Side-chain replacements in a minibinder against toxin CcdB

The target was toxin CcdB from Devosia, possibly represented by only one domain of the protein. Its binding site combined hydrophobic side chains from helices and strands with adjoining loops.

Target sequence: MARYDVRSSADGYLYVEVQADILDQLNTRVVIPLMSLDVAPVPAGRLNPIIRVADVPLSLVTQYLAAVRASTLGPVVGSVAHEQDRISLALDMLLKGY

Starting binder, 84 residues: QNLADMSREELKELFREKFRANFAVMRAYFKKYRGIDPEEFEDEDIDEFLDSLSEEQWEAIKNDEDAFISVLLLLLALALAASQ

Co-folded model of the target and the binder:
Amino acid sequence: MARYDVRSSADGYLYVEVQADILDQLNTRVVIPLMSLDVAPVPAGRLNPIIRVADVPLSLVTQYLAAVRASTLGPVVGSVAHEQDRISLALDMLLKGY
Amino acid sequence: QNLADMSREELKELFREKFRANFAVMRAYFKKYRGIDPEEFEDEDIDEFLDSLSEEQWEAIKNDEDAFISVLLLLLALALAASQ
Repeated sequence: MARYDVRSSADGYLYVEVQADILDQLNTRVVIPLMSLDVAPVPAGRLNPIIRVADVPLSLVTQYLAAVRASTLGPVVGSVAHEQDRISLALDMLLKGY
Repeated sequence: QNLADMSREELKELFREKFRANFAVMRAYFKKYRGIDPEEFEDEDIDEFLDSLSEEQWEAIKNDEDAFISVLLLLLALALAASQ
């Protein structure tokens, strides 16, 4: 299990794990949904970067960040580690507002 | 900032300060987009969580800003979830 893994879920969305790996022994994970553009909220600039998973463009809906039990996450279907700078900027906007 | 020079008590105070500063921003986003209006953790709730972290995790926080931010995000997300 690694930071920036993309997990599937029964609710039909994909989730990015954004928690540092040193915290993996905790029962919880911090995740952000990746949503298709037709169902995602209107993207708000750097808060909601468009990230491709298996060549499908998805919105990182950072304002929907959640803490979930690790046991509720489905299998890993990919990684967005190559987008970590954009994800970090989105988290900065959520935490700092800029 | 150089977290490695801070004592554990200084780091806990920093977490409390960052939690307060950032919670209002996250609360506004959650209220607007999810329809929830969560309550802040008190300092005692924050301390209880921070005291549960291992020595290895505390060492990581001091040497890795991503680890610090990750703990802060988890605190914020837990506070939002607890209001459900």

All structures and binding outcomes were computed predictions rather than measurements.

Initially, the binder's fourth helix lay against target Gln19, Ala20, Leu23, Val30, Ala67, Leu91 and Leu95. Its first helix reached target Leu94, Leu95 and the Gln63–Leu65 loop, and its third met target Ile22 and Leu23. Each candidate was made from, and compared with, the working design, meaning the best obtained up to that point. All replacements were in the binder.

1. Binding to the target under Ala60→Leu/Leu76→Ala was predicted to be impaired. Binder Ala60, in the third helix, had rested against target Ile22, while Leu76, in the fourth, had only grazed target Leu95. The candidate could not be placed reliably on the target. Crowding at position 60 was possible, but could not be separated from the loss of bulk at 76.

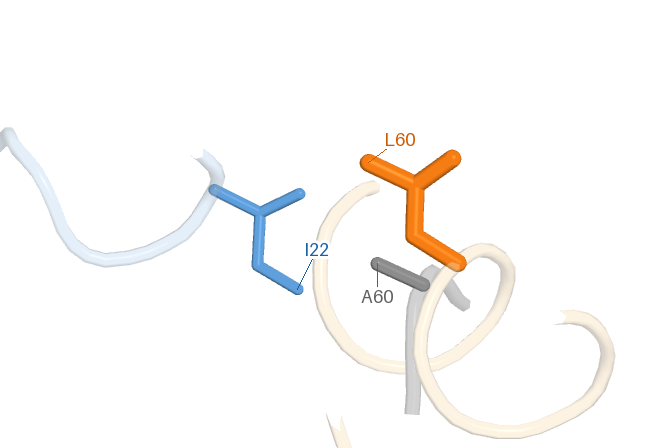
Ala60→Leu near target Ile22, with the old side chain in gray, the new one in orange and the target in blue. These views use one predicted model apiece and draw its polar contacts as dashes; the text goes by what most predictions agree on, which may be fewer bonds.

2. The Leu73→Ala/Ala77→Val variant was predicted to bind much worse. In the fourth helix, binder Leu73 had contacted target Leu91 and Leu95, and binder Ala77 had met target Ala67. No dependable complex emerged. The pair may have opened a hydrophobic cavity while forcing a branched side chain into a tight space one turn away.

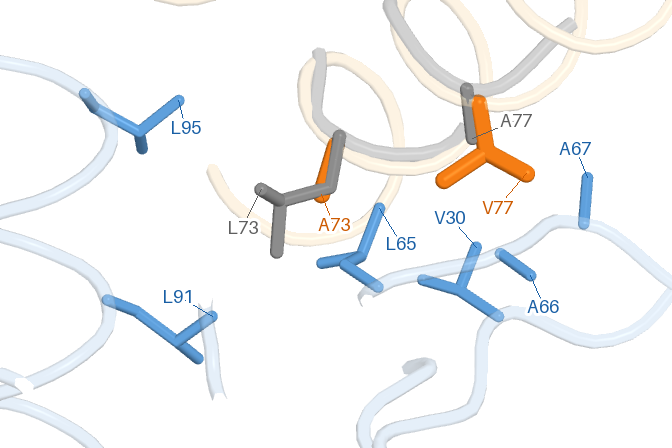
Leu73→Ala/Ala77→Val, overlaid on the earlier pose, with target Val30, Ala67, Leu91 and Leu95.

3. Predicted affinity for Leu73→Met was severely compromised. This replacement alone left the binding arrangement uncertain. Because methionine is also hydrophobic and similar in size, the result suggested that the surface at target Leu91 and Leu95 suited leucine's particular shape.

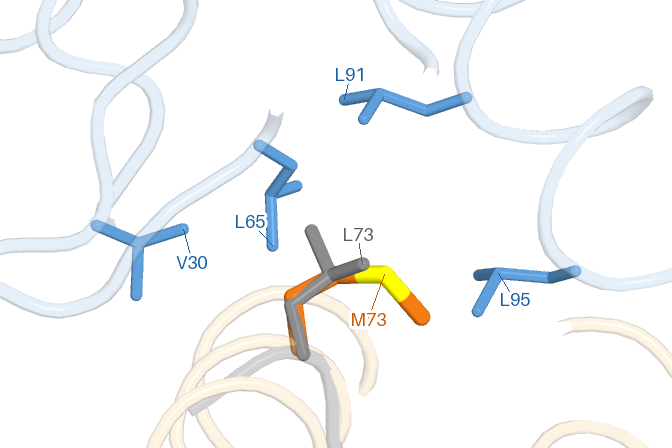
Leu73→Met, overlaid on the earlier pose, with target Val30, Leu65, Leu91 and Leu95.

4. Modelled binding under Val25→Gln/Ser70→Asn/Val71→Leu/Leu73→Ile was greatly impaired. Binder Ser70 had fitted against target Gln19 and Ala20, hydrogen-bonding to the latter's backbone. Binder Val71 had contacted target Leu23, and Val25, in the first helix, had lightly touched target Leu94 and its neighbors. The new complex was unresolved and no single cause could be assigned, although position 73 had again changed shape.

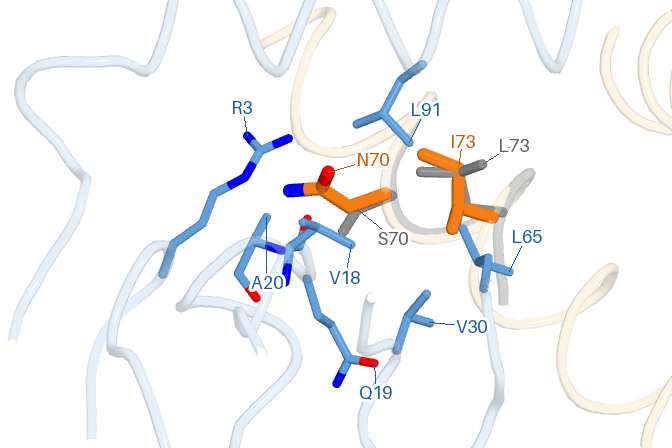
Ser70→Asn and Leu73→Ile, overlaid on the earlier pose, with target Gln19, Ala20, Val30 and Leu91.

5. The Ala60→Asn/Asp66→Gly variant was expected to bind far worse. Binder Asp66, in the fourth helix, had formed a salt bridge with target Arg3. Glycine cannot supply that charge and tends to loosen helices, while asparagine introduced a polar group where alanine had met target Ile22. Either could have contributed, as the models gave no trustworthy placement.

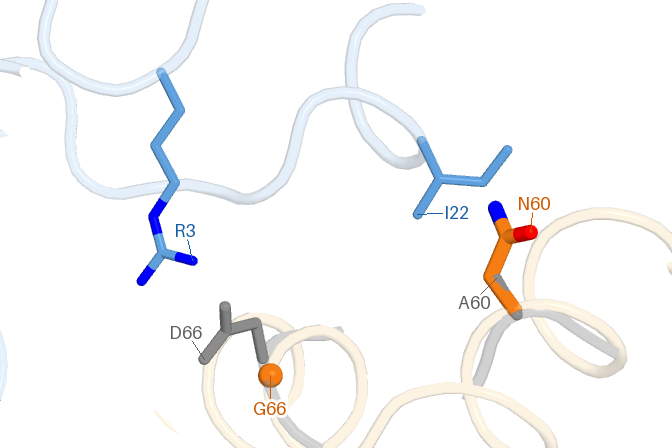
Asp66→Gly and Ala60→Asn, overlaid on the earlier pose, with target Arg3 and Ile22.

6. Computed affinity for Tyr33→Lys/Asp66→Ser/Leu73→Tyr/Ala77→Ser fell sharply. Binder Tyr33, in the first helix, had leaned on target Gln63. The candidate removed that ring and the charge facing target Arg3, and put hydroxyl-bearing side chains at two nonpolar contacts. Its position on the target was indeterminate, and the four effects were inseparable.

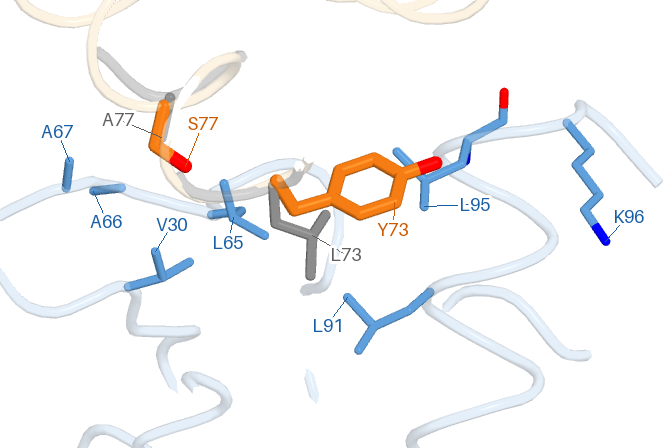
Leu73→Tyr and Ala77→Ser, overlaid on the earlier pose, with target Ala67, Leu91 and Leu95.

7. Binding under Arg34→Phe was predicted to be strongly impaired. Binder Arg34, in the first helix, had lain along target Tyr64 and hydrogen-bonded to the backbone of target Leu65. No reliable complex was found with phenylalanine. This loop appeared to prefer a flexible, polar side chain to a rigid ring without hydrogen-bond donors.

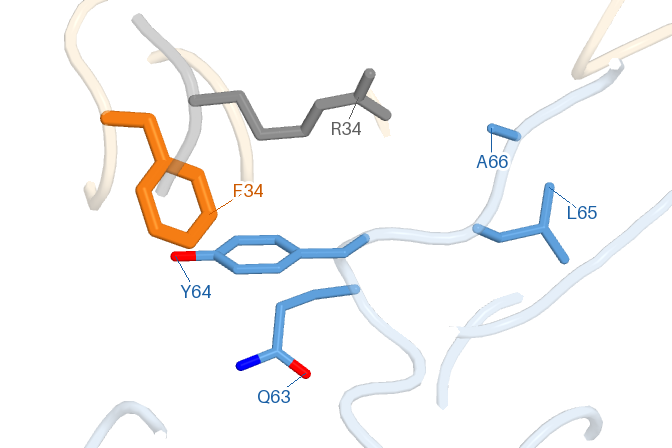
Arg34→Phe, overlaid on the earlier pose, with target Gln63, Tyr64, Leu65 and Ala66.

8. The Phe49→Ile/Asp66→Pro/Ser70→Gln/Val71→Ile variant was predicted to bind worse. Binder Phe49, in the second helix, had only skimmed target Leu26. The other replacements removed the charge opposite target Arg3 and enlarged the side chains facing target Ala20 and Leu23. Crowding or helix distortion by proline was plausible, but the new arrangement was too uncertain to tell. The starting binder remained the working design.

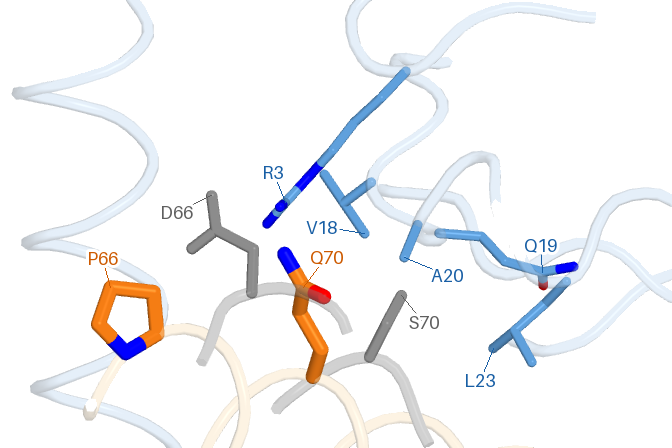
Ser70→Gln and Asp66→Pro near target Arg3, Gln19, Ala20 and Leu23.

9. Predicted affinity for Ala67→Val was improved. Binder Ala67, in the fourth helix, had scarcely reached target Ala20 and Ile22, whereas valine sat firmly against Ile22. Its two additional methyl groups probably filled spare room, outweighing a lost contact between binder Gln57 and target Leu23. This candidate became the working design.

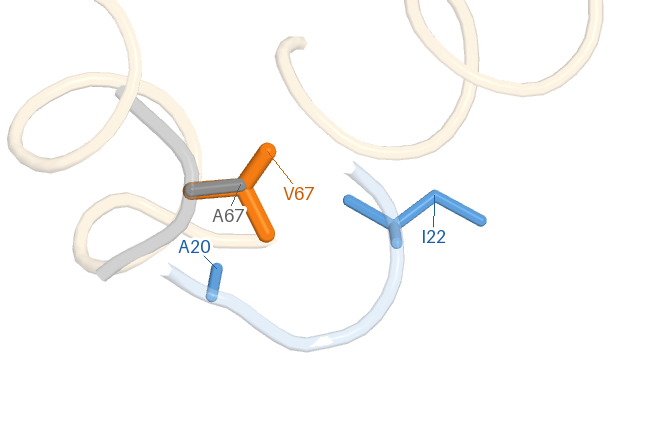
Ala67→Val near target Ala20 and Ile22.

10. Modelled binding under Ala21→Asn/Arg34→Phe was impaired. Binder position 21, in the first helix, made no consistent target contact with either side chain. Phe34 still met target Tyr64 but lost arginine's hydrogen bonds to the backbone of target Tyr64 and Leu65. Gains elsewhere, from binder Gln57 to target Leu23 and binder Ala77 to target Leu65, did not compensate. Given candidate 7, phenylalanine was the likelier cause, and neither replacement was kept.

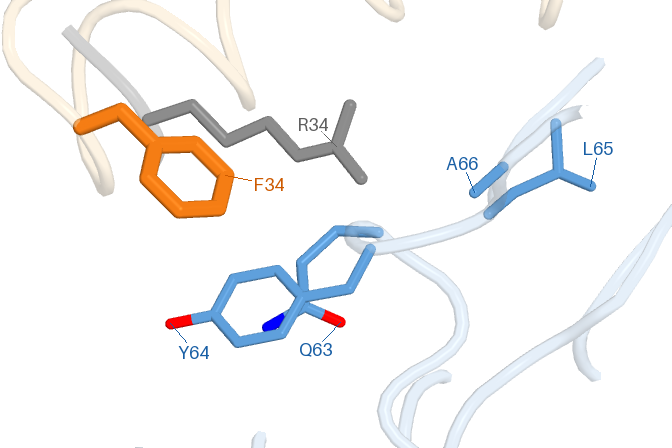
Arg34→Phe near target Gln63, Tyr64, Leu65 and Ala66.

11. The Asn2→Asp/Asn22→Gly variant was expected to bind better. Binder position 2, in a loop, had no stable target contact before or after. In the first helix, Asn22 had pressed against target Leu95, whereas glycine only brushed target Leu94 and Leu95. Binder Val25 now engaged target Leu94 and Gly97, and binder Tyr33 reached target Pro41, although Arg34 lost its hydrogen bond to target Leu65. Removing a side chain may have let the helix settle closer, but that effect was not isolated. Both replacements entered the working design.

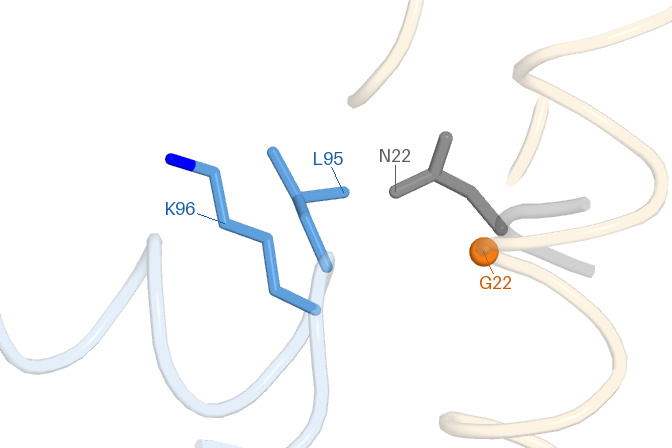
Asn22→Gly near target Leu95 and Lys96.

12. Computed affinity for Leu73→Ala/Leu74→Ser was severely compromised. The two binder leucines had covered target Leu91, Leu95 and Val30, and their small successors made only glancing contacts. Binder Val25 also lost its hold on target Leu94 and Gly97. New interactions, including a salt bridge from binder Glu65 to target Lys96, apparently could not make up for the hollowed hydrophobic center. The working design was unchanged.

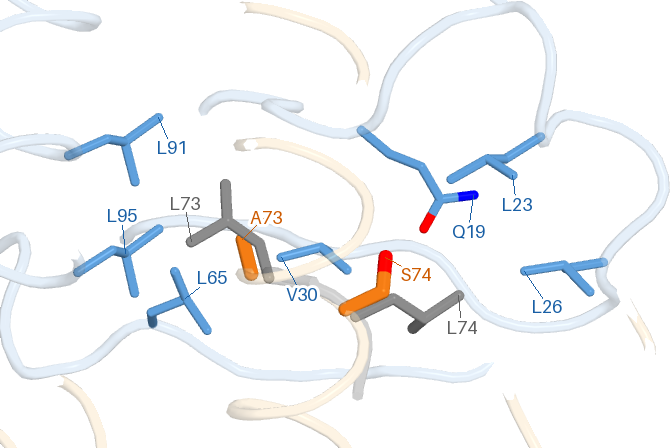
Leu73→Ala/Leu74→Ser near target Leu23, Val30, Leu91 and Leu95.

13. Binding under Phe23→Met/Leu74→Gln was predicted to be impaired. Binder position 23, in the first helix, stayed out of regular contact with the target. Gln74 retained leucine's contact with target Val30, added target Leu26 and hydrogen-bonded to target Thr28, while binder Ala77 also reached Val30. These gains did not explain the decline. Burying a polar amide, or disturbing the binder's own packing at position 23, may have been costly, and the pair was discarded.

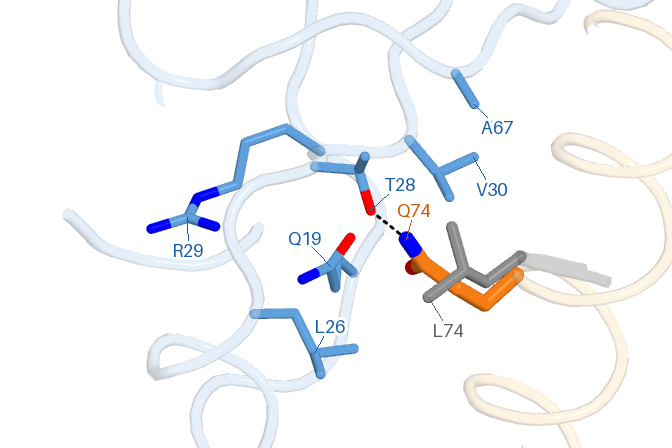
Leu74→Gln near target Leu26, Thr28 and Val30.

14. The Ala21→Pro/Tyr33→Lys/Asp66→Arg/Leu72→Ala variant was predicted to bind much worse. Binder Tyr33 had contacted target Pro41 and Gln63. Binder Ala21 and Leu72 had only grazed target Leu95, as Asp66 had target Arg3. No convincing complex formed in the models. A proline within the first helix, the missing ring and a positive charge facing Arg3 were all possible causes. None of the four was carried forward.

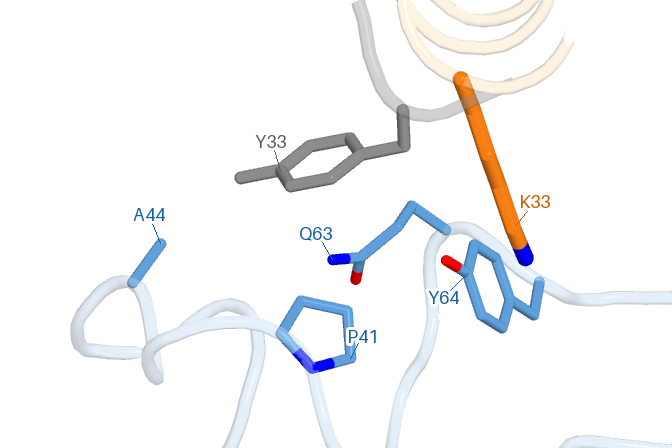
Tyr33→Lys, overlaid on the earlier pose, with target Pro41, Ala44, Gln63 and Tyr64.

15. Expected affinity for Phe30→Tyr/Gln57→His/Ile69→Leu/Leu72→Ala was improved. In the first helix, Tyr30 reached target Tyr64, where phenylalanine had made no lasting contact. In the third, His57 kept glutamine's contact with target Leu23 but not its hydrogen bond to the backbone of target Ile22. In the fourth, Leu69 touched target Leu91 as well as Leu95, and Ala72 sat more fully against Leu95 than leucine had.

Binder Lys18, Ala21 and Val25 gained contacts with target Leu95, Lys96 and Tyr98, respectively. Binder Tyr29 left target Leu47 and Leu94, and Tyr33 left target Gln63. The pattern suggested a closer fit around target Leu95, although no replacement could be credited individually. All four joined the working design.

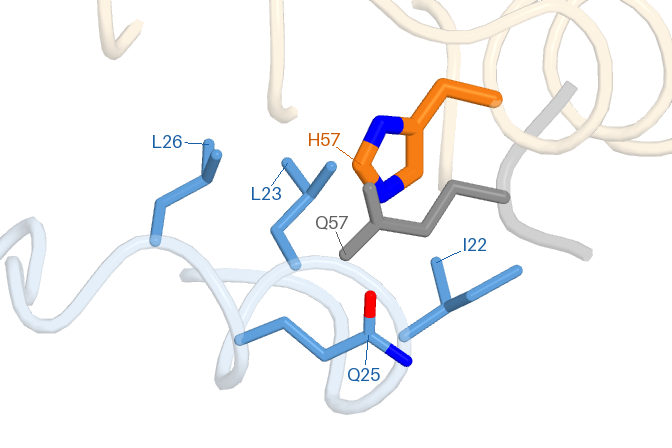
Gln57→His near target Ile22, Leu23, Gln25 and Leu26.

16. Modelled binding under Ala21→Asn/Tyr30→His was improved. Binder Asn21 preserved alanine's contact with target Lys96 and added a hydrogen bond to the backbone of target Leu95, while His30 remained against target Tyr64. Asparagine had found no partner in candidate 10, so the intervening replacements may have brought it within reach. The new bond was a plausible source of the gain, though histidine could also have contributed. Both were retained.

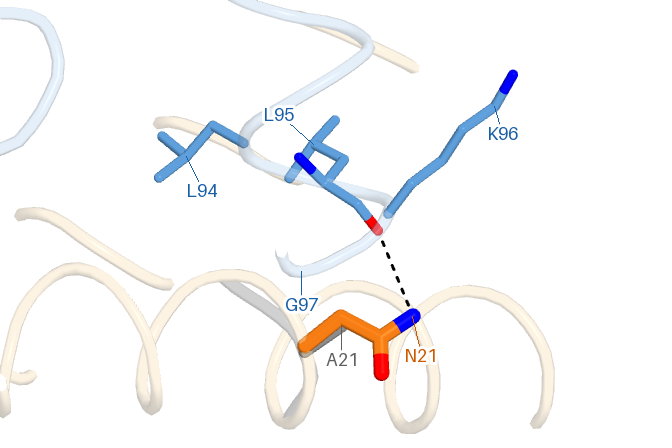
Ala21→Asn near target Leu94, Leu95, Lys96 and Gly97.

Candidate 16 was the best design overall, with a confidently modelled interface and far better predicted binding than the start. It carried Asn2→Asp/Ala21→Asn/Asn22→Gly/Phe30→His/Gln57→His/Ala67→Val/Ile69→Leu/Leu72→Ala.

Final binder sequence: QDLADMSREELKELFREKFRNGFAVMRAYHKKYRGIDPEEFEDEDIDEFLDSLSEEHWEAIKNDEDVFLSVALLLLALALAASQ

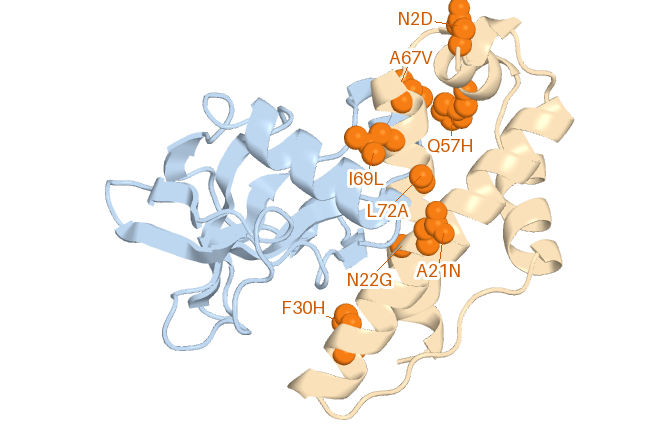
The final complex, with the target in pale blue, the binder in pale orange and side chains differing from the start as orange spheres.

The predictions favored a closely fitted, largely hydrophobic fourth helix in the binder. Leu73 against target Leu91 and Val67 against target Ile22 had support from single replacements. Evidence from combined changes pointed to Leu69 and a small Ala72 at target Leu95, Val71 at target Leu23, Leu74 at target Val30, and Ala77 at target Ala66 and Ala67. Binder Ser70 supplied a hydrogen bond to the backbone of target Ala20, and Asp66 a negative charge for target Arg3.

On the binder's first helix, the favored arrangement paired Asn21 with the backbone of target Leu95, left Gly22 without a side chain, and set nonpolar Val25 and Met26 against target Leu94. Binder Tyr33 covered target Pro41, while His30 and Arg34 met target Tyr64.

The models argued most directly against methionine at binder position 73 and phenylalanine at 34. Less directly, they disfavored the other replacements tried at 73, polar residues at 74, lysine at 33, bulkier residues at 60, 70 and 71, and loss of the acid at 66. Extra hydrogen bonds or salt bridges did not rescue predicted binding when the central leucines were replaced.